# Nanobody substitutions against a DUF4625 domain-containing protein

A lone tryptophan sits among the strand residues of this site, which also holds tyrosines, a phenylalanine and several acidic side chains. The target is a DUF4625 domain-containing protein from Bacteroidota, possibly a single domain of it, and the binder is a 124-residue nanobody. The structures and effects described here are model predictions, and none has been checked by experiment.

Target sequence: MKKTSFLLLAIAAFLSITSCKSCKDDLYPLELQNFDVRWFDDDNSGTQTAGDALTFGVQINSTDPDSDSQYVTEWEFTYYVNNSFGGLLRGDDHIQTNSLYFDADVAIGNLALPGPGILQQGDVVEFRLWARDNHGTELEHTHRFVIEE

Starting nanobody: QVQLVESGGGLVQTGDSLRLSCAASGRTDSIKVMGWFRQAPGKERELVAAITRSGRGAYYADFAKGRFTISRDNAKNMLYLRMSSLKPEDTAVYYCAAQLRGLITGFEDYYDYWGQGTQVTVSS

This is the structural model for those sequences.
Amino acid sequence: MKKTSFLLLAIAAFLSITSCKSCKDDLYPLELQNFDVRWFDDDNSGTQTAGDALTFGVQINSTDPDSDSQYVTEWEFTYYVNNSFGGLLRGDDHIQTNSLYFDADVAIGNLALPGPGILQQGDVVEFRLWARDNHGTELEHTHRFVIEE
Amino acid sequence: QVQLVESGGGLVQTGDSLRLSCAASGRTDSIKVMGWFRQAPGKERELVAAITRSGRGAYYADFAKGRFTISRDNAKNMLYLRMSSLKPEDTAVYYCAAQLRGLITGFEDYYDYWGQGTQVTVSS
Repeated sequence: MKKTSFLLLAIAAFLSITSCKSCKDDLYPLELQNFDVRWFDDDNSGTQTAGDALTFGVQINSTDPDSDSQYVTEWEFTYYVNNSFGGLLRGDDHIQTNSLYFDADVAIGNLALPGPGILQQGDVVEFRLWARDNHGTELEHTHRFVIEE
Repeated sequence: QVQLVESGGGLVQTGDSLRLSCAASGRTDSIKVMGWFRQAPGKERELVAAITRSGRGAYYADFAKGRFTISRDNAKNMLYLRMSSLKPEDTAVYYCAAQLRGLITGFEDYYDYWGQGTQVTVSS
């Protein structure tokens, strides 16, 4: 009985100390409201080939009802081929916005890595989105496909 | 506008480890990607590794995977390459390079600034 009472008080005090050291009481996530991918088929083949292009339209919003309290401070849109980093397509590390929109036009043939060169059938391409707000909250999203021809 | 100075090269033996450093100065806040290239005698310069400002995107050439680690310290404007399990074929001049454009990586024509290089020699 005495041991249990001390434990309850210690747990409550401990949780208060550890959870509030340098934190905000309400942390709101970033929301990926839209991640639109449109494929431009240059040869009208109906298949995804290295000659094709992709158009991305991406919308990231803060979710804090108090719109000035949460904003994106930095973000990167990158690509990987076969799990190897290929490059930075878009990004900003000096921004303050509660509503971030960007687009990107990507020619598939321009995604070749410096090492292996040209994309081939079976290559796995990933587009990775990362963003961080002023409270250190992060958003991650990956769009992945395999080169068909 | 941006100056890059490499250090930490030298003569080491097969199996040794070595850490290369690159100090960036000038208008470093515009640098989006940094990388290490190397050029062995009689060969073309090749990318070893590259990293984004945030450190979240990092590329390694096949020969470097599992042995080399690229990192950067933005507060100190430093780029590092830790090389382990060194082999004689790693003998080369190693160059630090920086890219102001954030869209494309990997090709040396995309890197706007280059250091003078540091020699790494790995004896058998």

Numbering is sequential along each chain, with no antibody scheme. Every substitution is in the binder, and each mutant is compared with the parent, the best design up to that point.

At the start, CDR2 supplies most of the side-chain contacts. Binder R53 forms a salt bridge with target D93, S54 hydrogen-bonds to target E76, and R56 lies against target W130 while pairing with E138 and E140. CDR3 makes backbone hydrogen bonds to target L88 and L89.

## L103Q

L103Q — predicted call: much better. Leucine and glutamine at this CDR3 position make the same backbone hydrogen bond with target L88. The gains lie elsewhere: binder T105 adds a backbone bond to target G86, and S54 adds one to target E76. Replacing leucine may let the loop settle more closely along the target strand. This mutant becomes the parent.

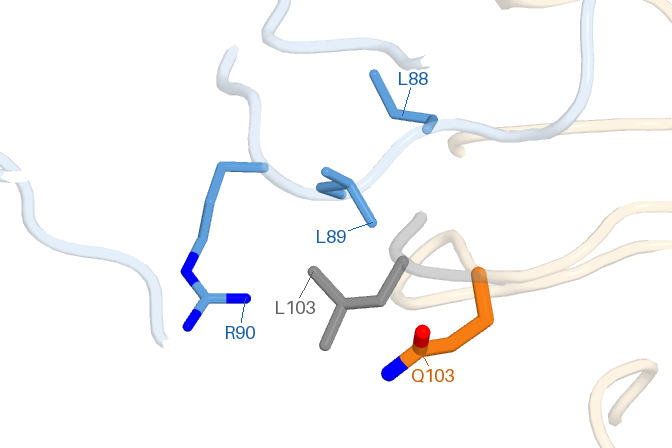
L103Q near target L88, L89 and R90, with the old side chain in gray, the new one in orange and target residues in blue. Only one of the repeated predictions is pictured each time, with dashes for its possible hydrogen bonds; a bond that most other predictions lack is treated as absent in the text.

## T52V

Taken on its own, T52V appears to disfavor predicted binding. In CDR2, threonine touches target E76 and F85, whereas valine keeps only F85. The two are similar in size, so the hydroxyl probably matters as a neighbor for the glutamate. T52 stays.

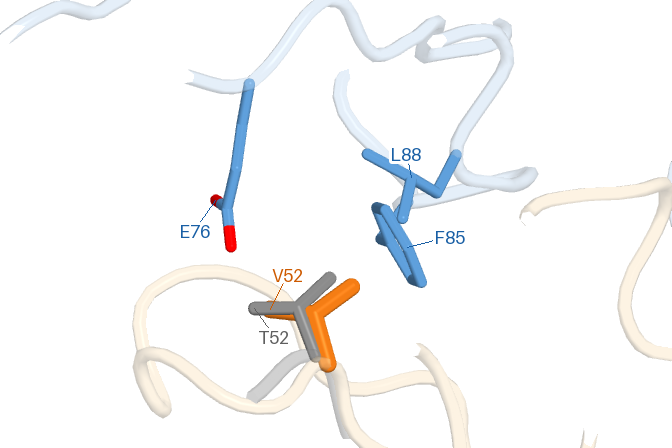
T52V with target E76, F85 and L88.

## D29F

D29F seems to diminish modelled affinity sharply. The CDR1 aspartate rests against target H94, and with phenylalanine the binder finds no reliable placement. The loss of so modest a contact does not explain an effect this large. D29 stays.

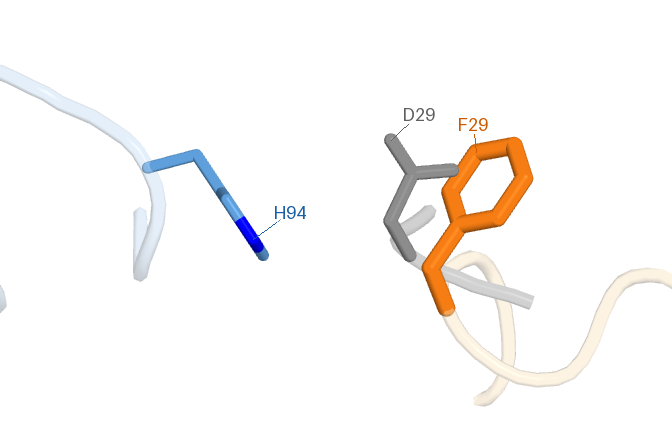
D29F beside target H94.

## Q103P

Q103P — predicted call: much worse. Glutamine bonds to target L88 through its backbone, and the proline mutant has no dependable bound arrangement. Proline lacks an amide hydrogen and restricts the backbone, either of which could spoil pairing with a strand. The parent is unchanged.

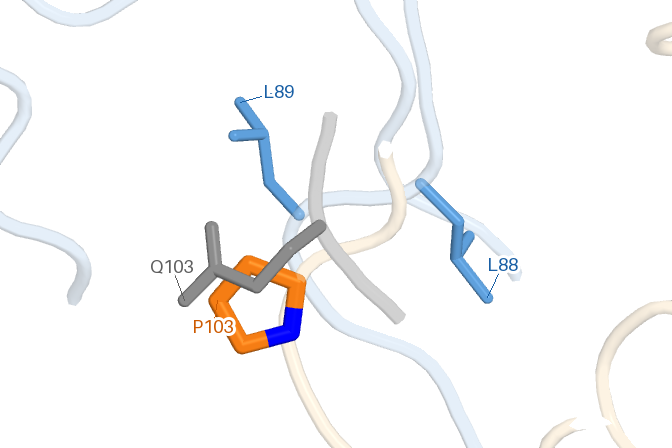
Q103P next to target L88 and L89.

## S54R

Taken on its own, S54R appears to disfavor predicted binding strongly. The CDR2 serine hydrogen-bonds to target E76 through both side chain and backbone, and touches W130. With arginine, the model cannot place the binder with confidence. A long side chain may be hard to accommodate here in this parent, despite the acidic surroundings. S54 stays.

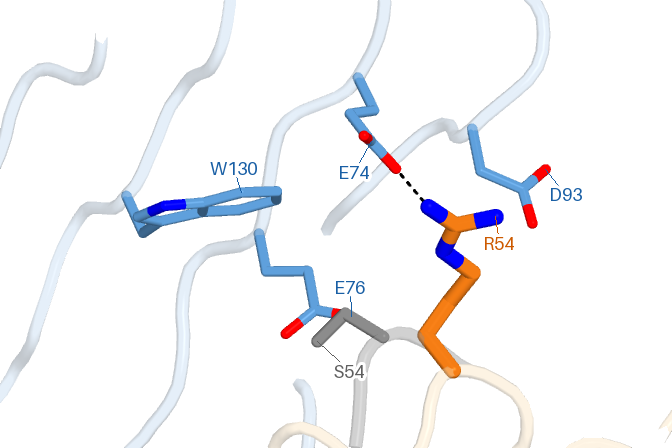
S54R among target E74, E76, D93 and W130.

## G106I

G106I seems to diminish computed affinity greatly. The CDR3 glycine only grazes target P114, and isoleucine finds no lasting contact. Binder I104 picks up target F85, but T105 loses both that ring and its backbone bond to target G86. A branched residue probably distorts the loop, and it is not kept.

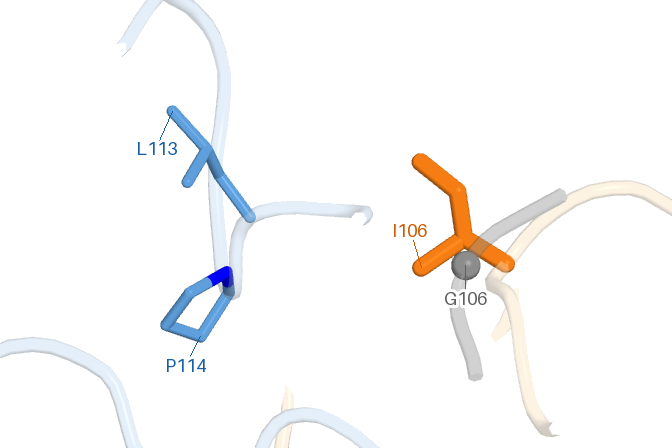
G106I near target L113 and P114.

## T105V

T105V — predicted call: better. Both residues lie against target F85 and G86 and pair with the G86 backbone. Valine gives up threonine's side-chain hydrogen bond to that backbone, so a nonpolar group beside the phenyl ring is apparently worth more. The parent is now L103Q/T105V.

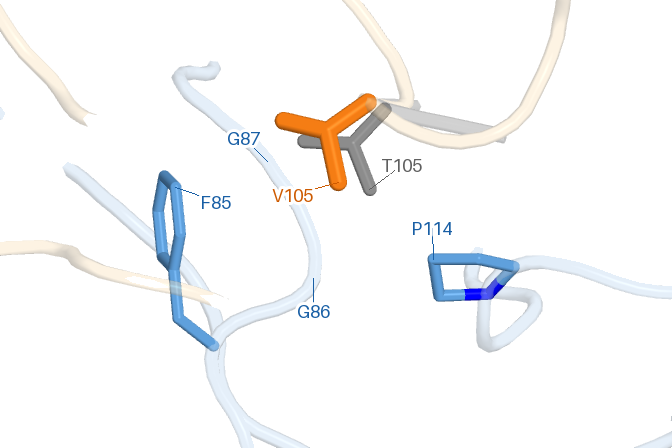
T105V with target F85, G86, G87 and P114.

## D29F revisited

Taken on its own in this parent, D29F appears to be binding-neutral in the model. Aspartate now only brushes target D93 and H94, and phenylalanine brushes D93. The earlier collapse evidently depends on the background or reflects uncertainty in the prediction. Phenylalanine helps in neither case, and D29 stays.

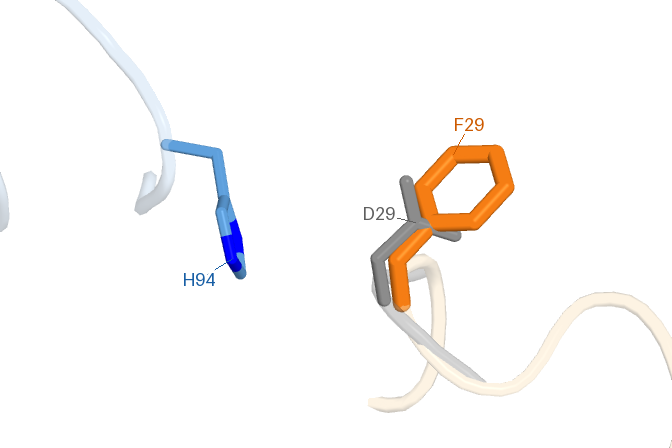
D29F and target H94.

## G57L

G57L seems to diminish predicted affinity severely. This CDR2 glycine makes glancing contact with target Y80 and F85, and the leucine mutant yields no trustworthy complex. There may be little room for a side chain, or the turn may need glycine's flexibility. The parent stands.

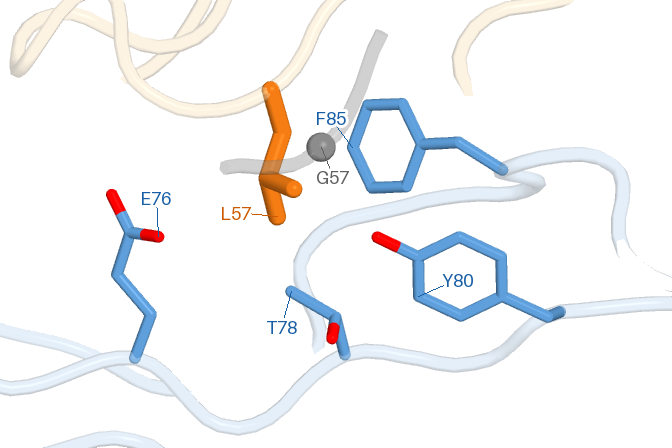
G57L near target E76, T78, Y80 and F85.

## G57I

G57I — predicted call: much worse. Isoleucine reaches target T78 and F85, and binder R56 gains a salt bridge to target E76. However, binder K32 loses target L88 and D93, and S54 loses its backbone bond to E76. The added bulk appears to shift the binder off its established contacts, so glycine stays.

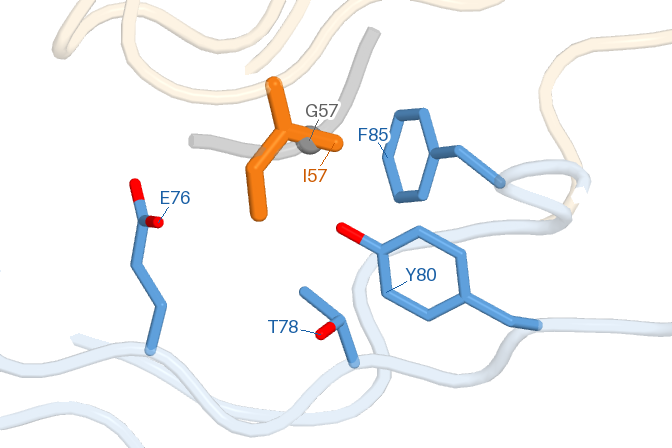
G57I near target E76, T78, Y80 and F85.

## Q103G

Taken on its own, Q103G appears to favor predicted binding. In this parent, glutamine only skims target G86, G87 and L88. Glycine restores the backbone bond with L88, and binder I104 comes to rest on target Y79. The position seems to work through its main chain, which glycine may free to approach the strand. The parent is now L103G/T105V, written relative to the start.

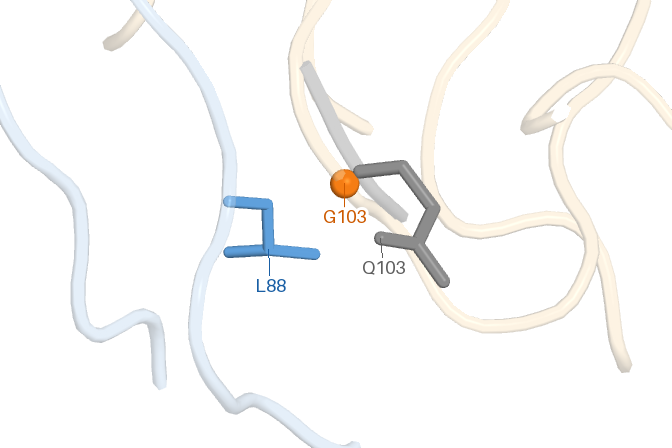
Q103G beside target L88.

## G103K

G103K seems to diminish modelled affinity. The backbone bond to target L88 survives, and lysine adds nothing new, so the contacts do not account for the drop. The result is consistent with a side chain being a burden here. G103 stays.

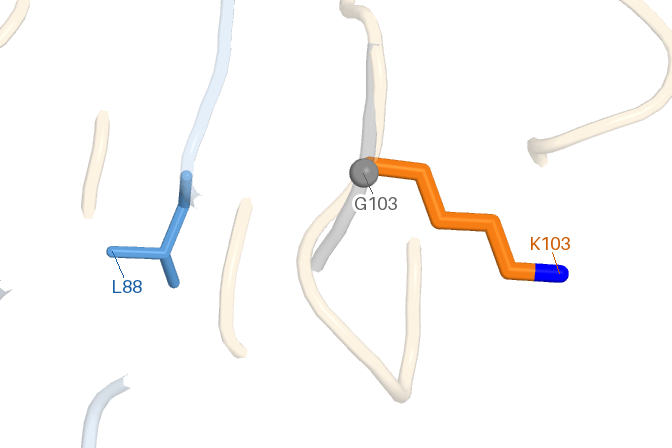
G103K beside target L88.

## S54R revisited

S54R — predicted call: no real difference. Arginine trades serine's contacts with target E76 and W130 for a salt bridge to E74, but also comes near the like-charged target R132. Binder T52 loses target E76, and R56 loses its bridge to target E138. This parent accommodates arginine where the earlier one does not, with the gain apparently offset by the losses. S54 stays.

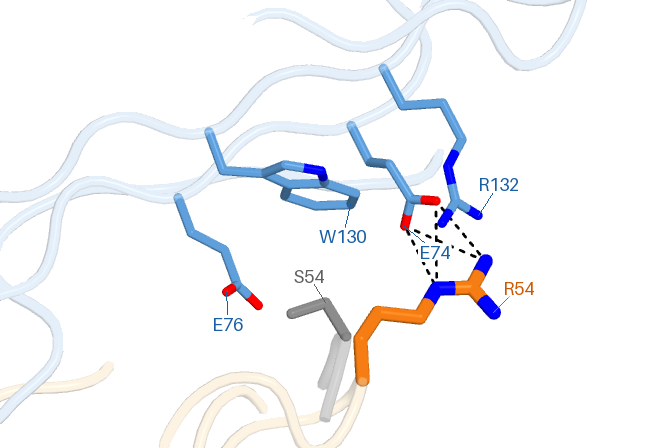
S54R among target E74, E76, W130 and R132.

## G57R

Taken on its own, G57R appears to disfavor predicted binding. Unlike glycine, arginine lies firmly against target Y80, F85 and R128 and pairs with E140, while binder I104 gains target A112. Yet it brings positive charge close to R128, and binder R56 loses its backbone bond to Y80. As with leucine and isoleucine, a large side chain seems to unsettle this loop. G57 stays.

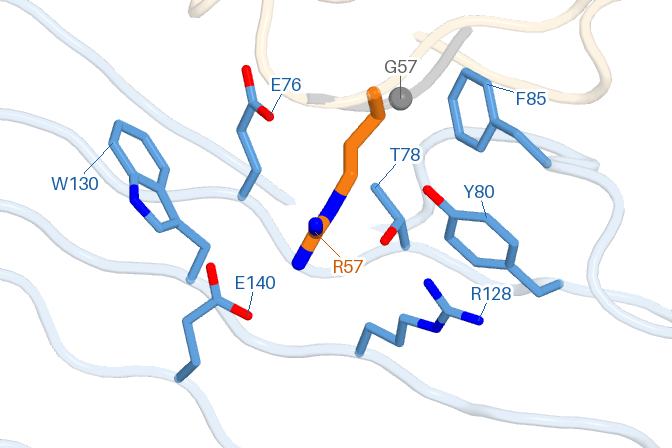
G57R with target Y80, F85, R128 and E140.

## R56K

R56K seems to leave computed affinity intact. Lysine preserves the backbone bond to target Y80, the contact with W130 and the salt bridges to E138 and E140. A long, positively charged side chain appears sufficient at this CDR2 position. With no gain, the parent keeps arginine.

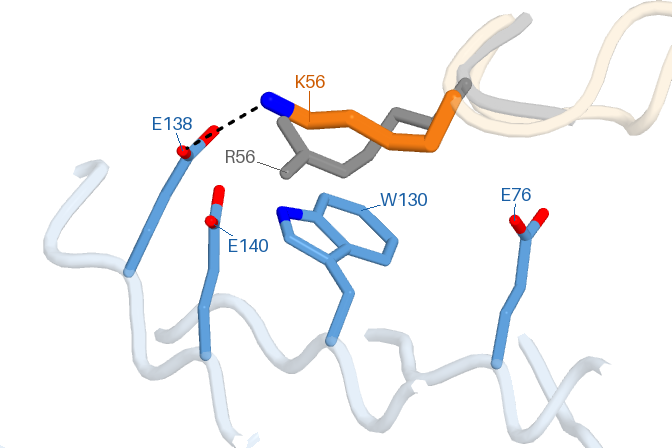
R56K with target W130, E138 and E140.

## I104Q

I104Q — predicted call: about the same. In CDR3, isoleucine's contact with target Y79 gives way to a hydrogen bond from glutamine to the target A112 backbone. Binder R56 also loses its bridge to target E138. The changes may roughly cancel, and I104 stays.

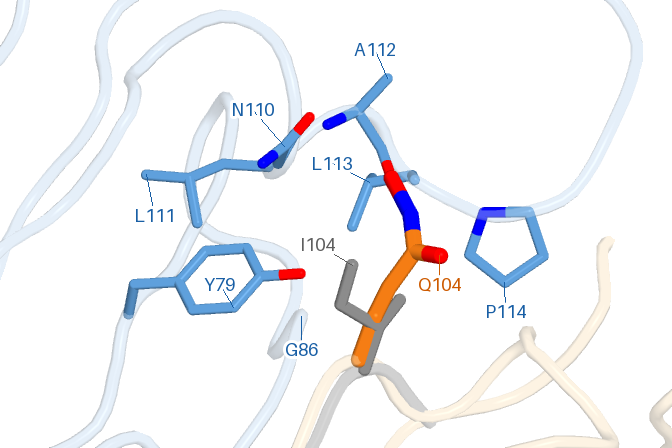
I104Q near target Y79 and A112.

## V105I

Taken on its own, V105I appears to be binding-neutral in the model. Isoleucine keeps valine's contacts with target F85 and G86, including the backbone bond, and extends to P114. Binder F107 also gains target A112. The extra surface brings no evident benefit, so valine stays.

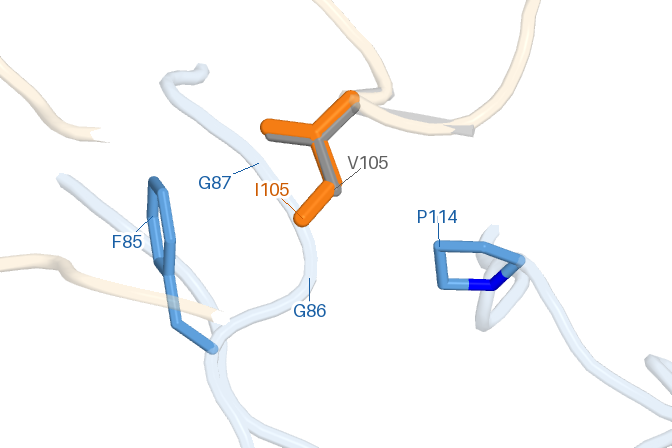
V105I with target F85, G86, G87 and P114.

## The resulting design

The best design is L103G/T105V. It is predicted to bind far better than the starting nanobody, and its interface is modelled with confidence.

Final nanobody: QVQLVESGGGLVQTGDSLRLSCAASGRTDSIKVMGWFRQAPGKERELVAAITRSGRGAYYADFAKGRFTISRDNAKNMLYLRMSSLKPEDTAVYYCAAQLRGGIVGFEDYYDYWGQGTQVTVSS

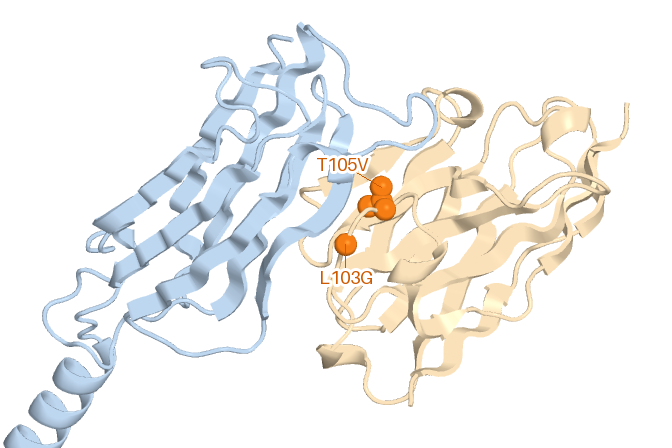
The whole final complex, with the target in pale blue, the binder in pale orange and the side chains that differ from the start as orange spheres.

## What this target wants

The predictions favor a CDR3 that pairs its backbone with the target strand at G86 and L88. Glycine does best at binder position 103, and a branched nonpolar residue, valine or isoleucine, suits 105 against target F85. Position 104 accepts either isoleucine or glutamine.

In CDR2, they favor small hydroxyl-bearing residues at 52 and 54 beside target E76, and arginine or lysine at 56, reaching across target W130 to E138 and E140. Binder K32 and R53 pair with target D93, V33 meets target L88, and Y59 covers target F85 and P114, although no substitution tests these positions.

The predictions argue against proline or lysine at 103, valine at 52, and bulky replacements for the glycines at 57 and 106. Phenylalanine at 29 and arginine at 54 are neutral at best. New side-chain contacts tend not to pay here when they cost existing backbone hydrogen bonds.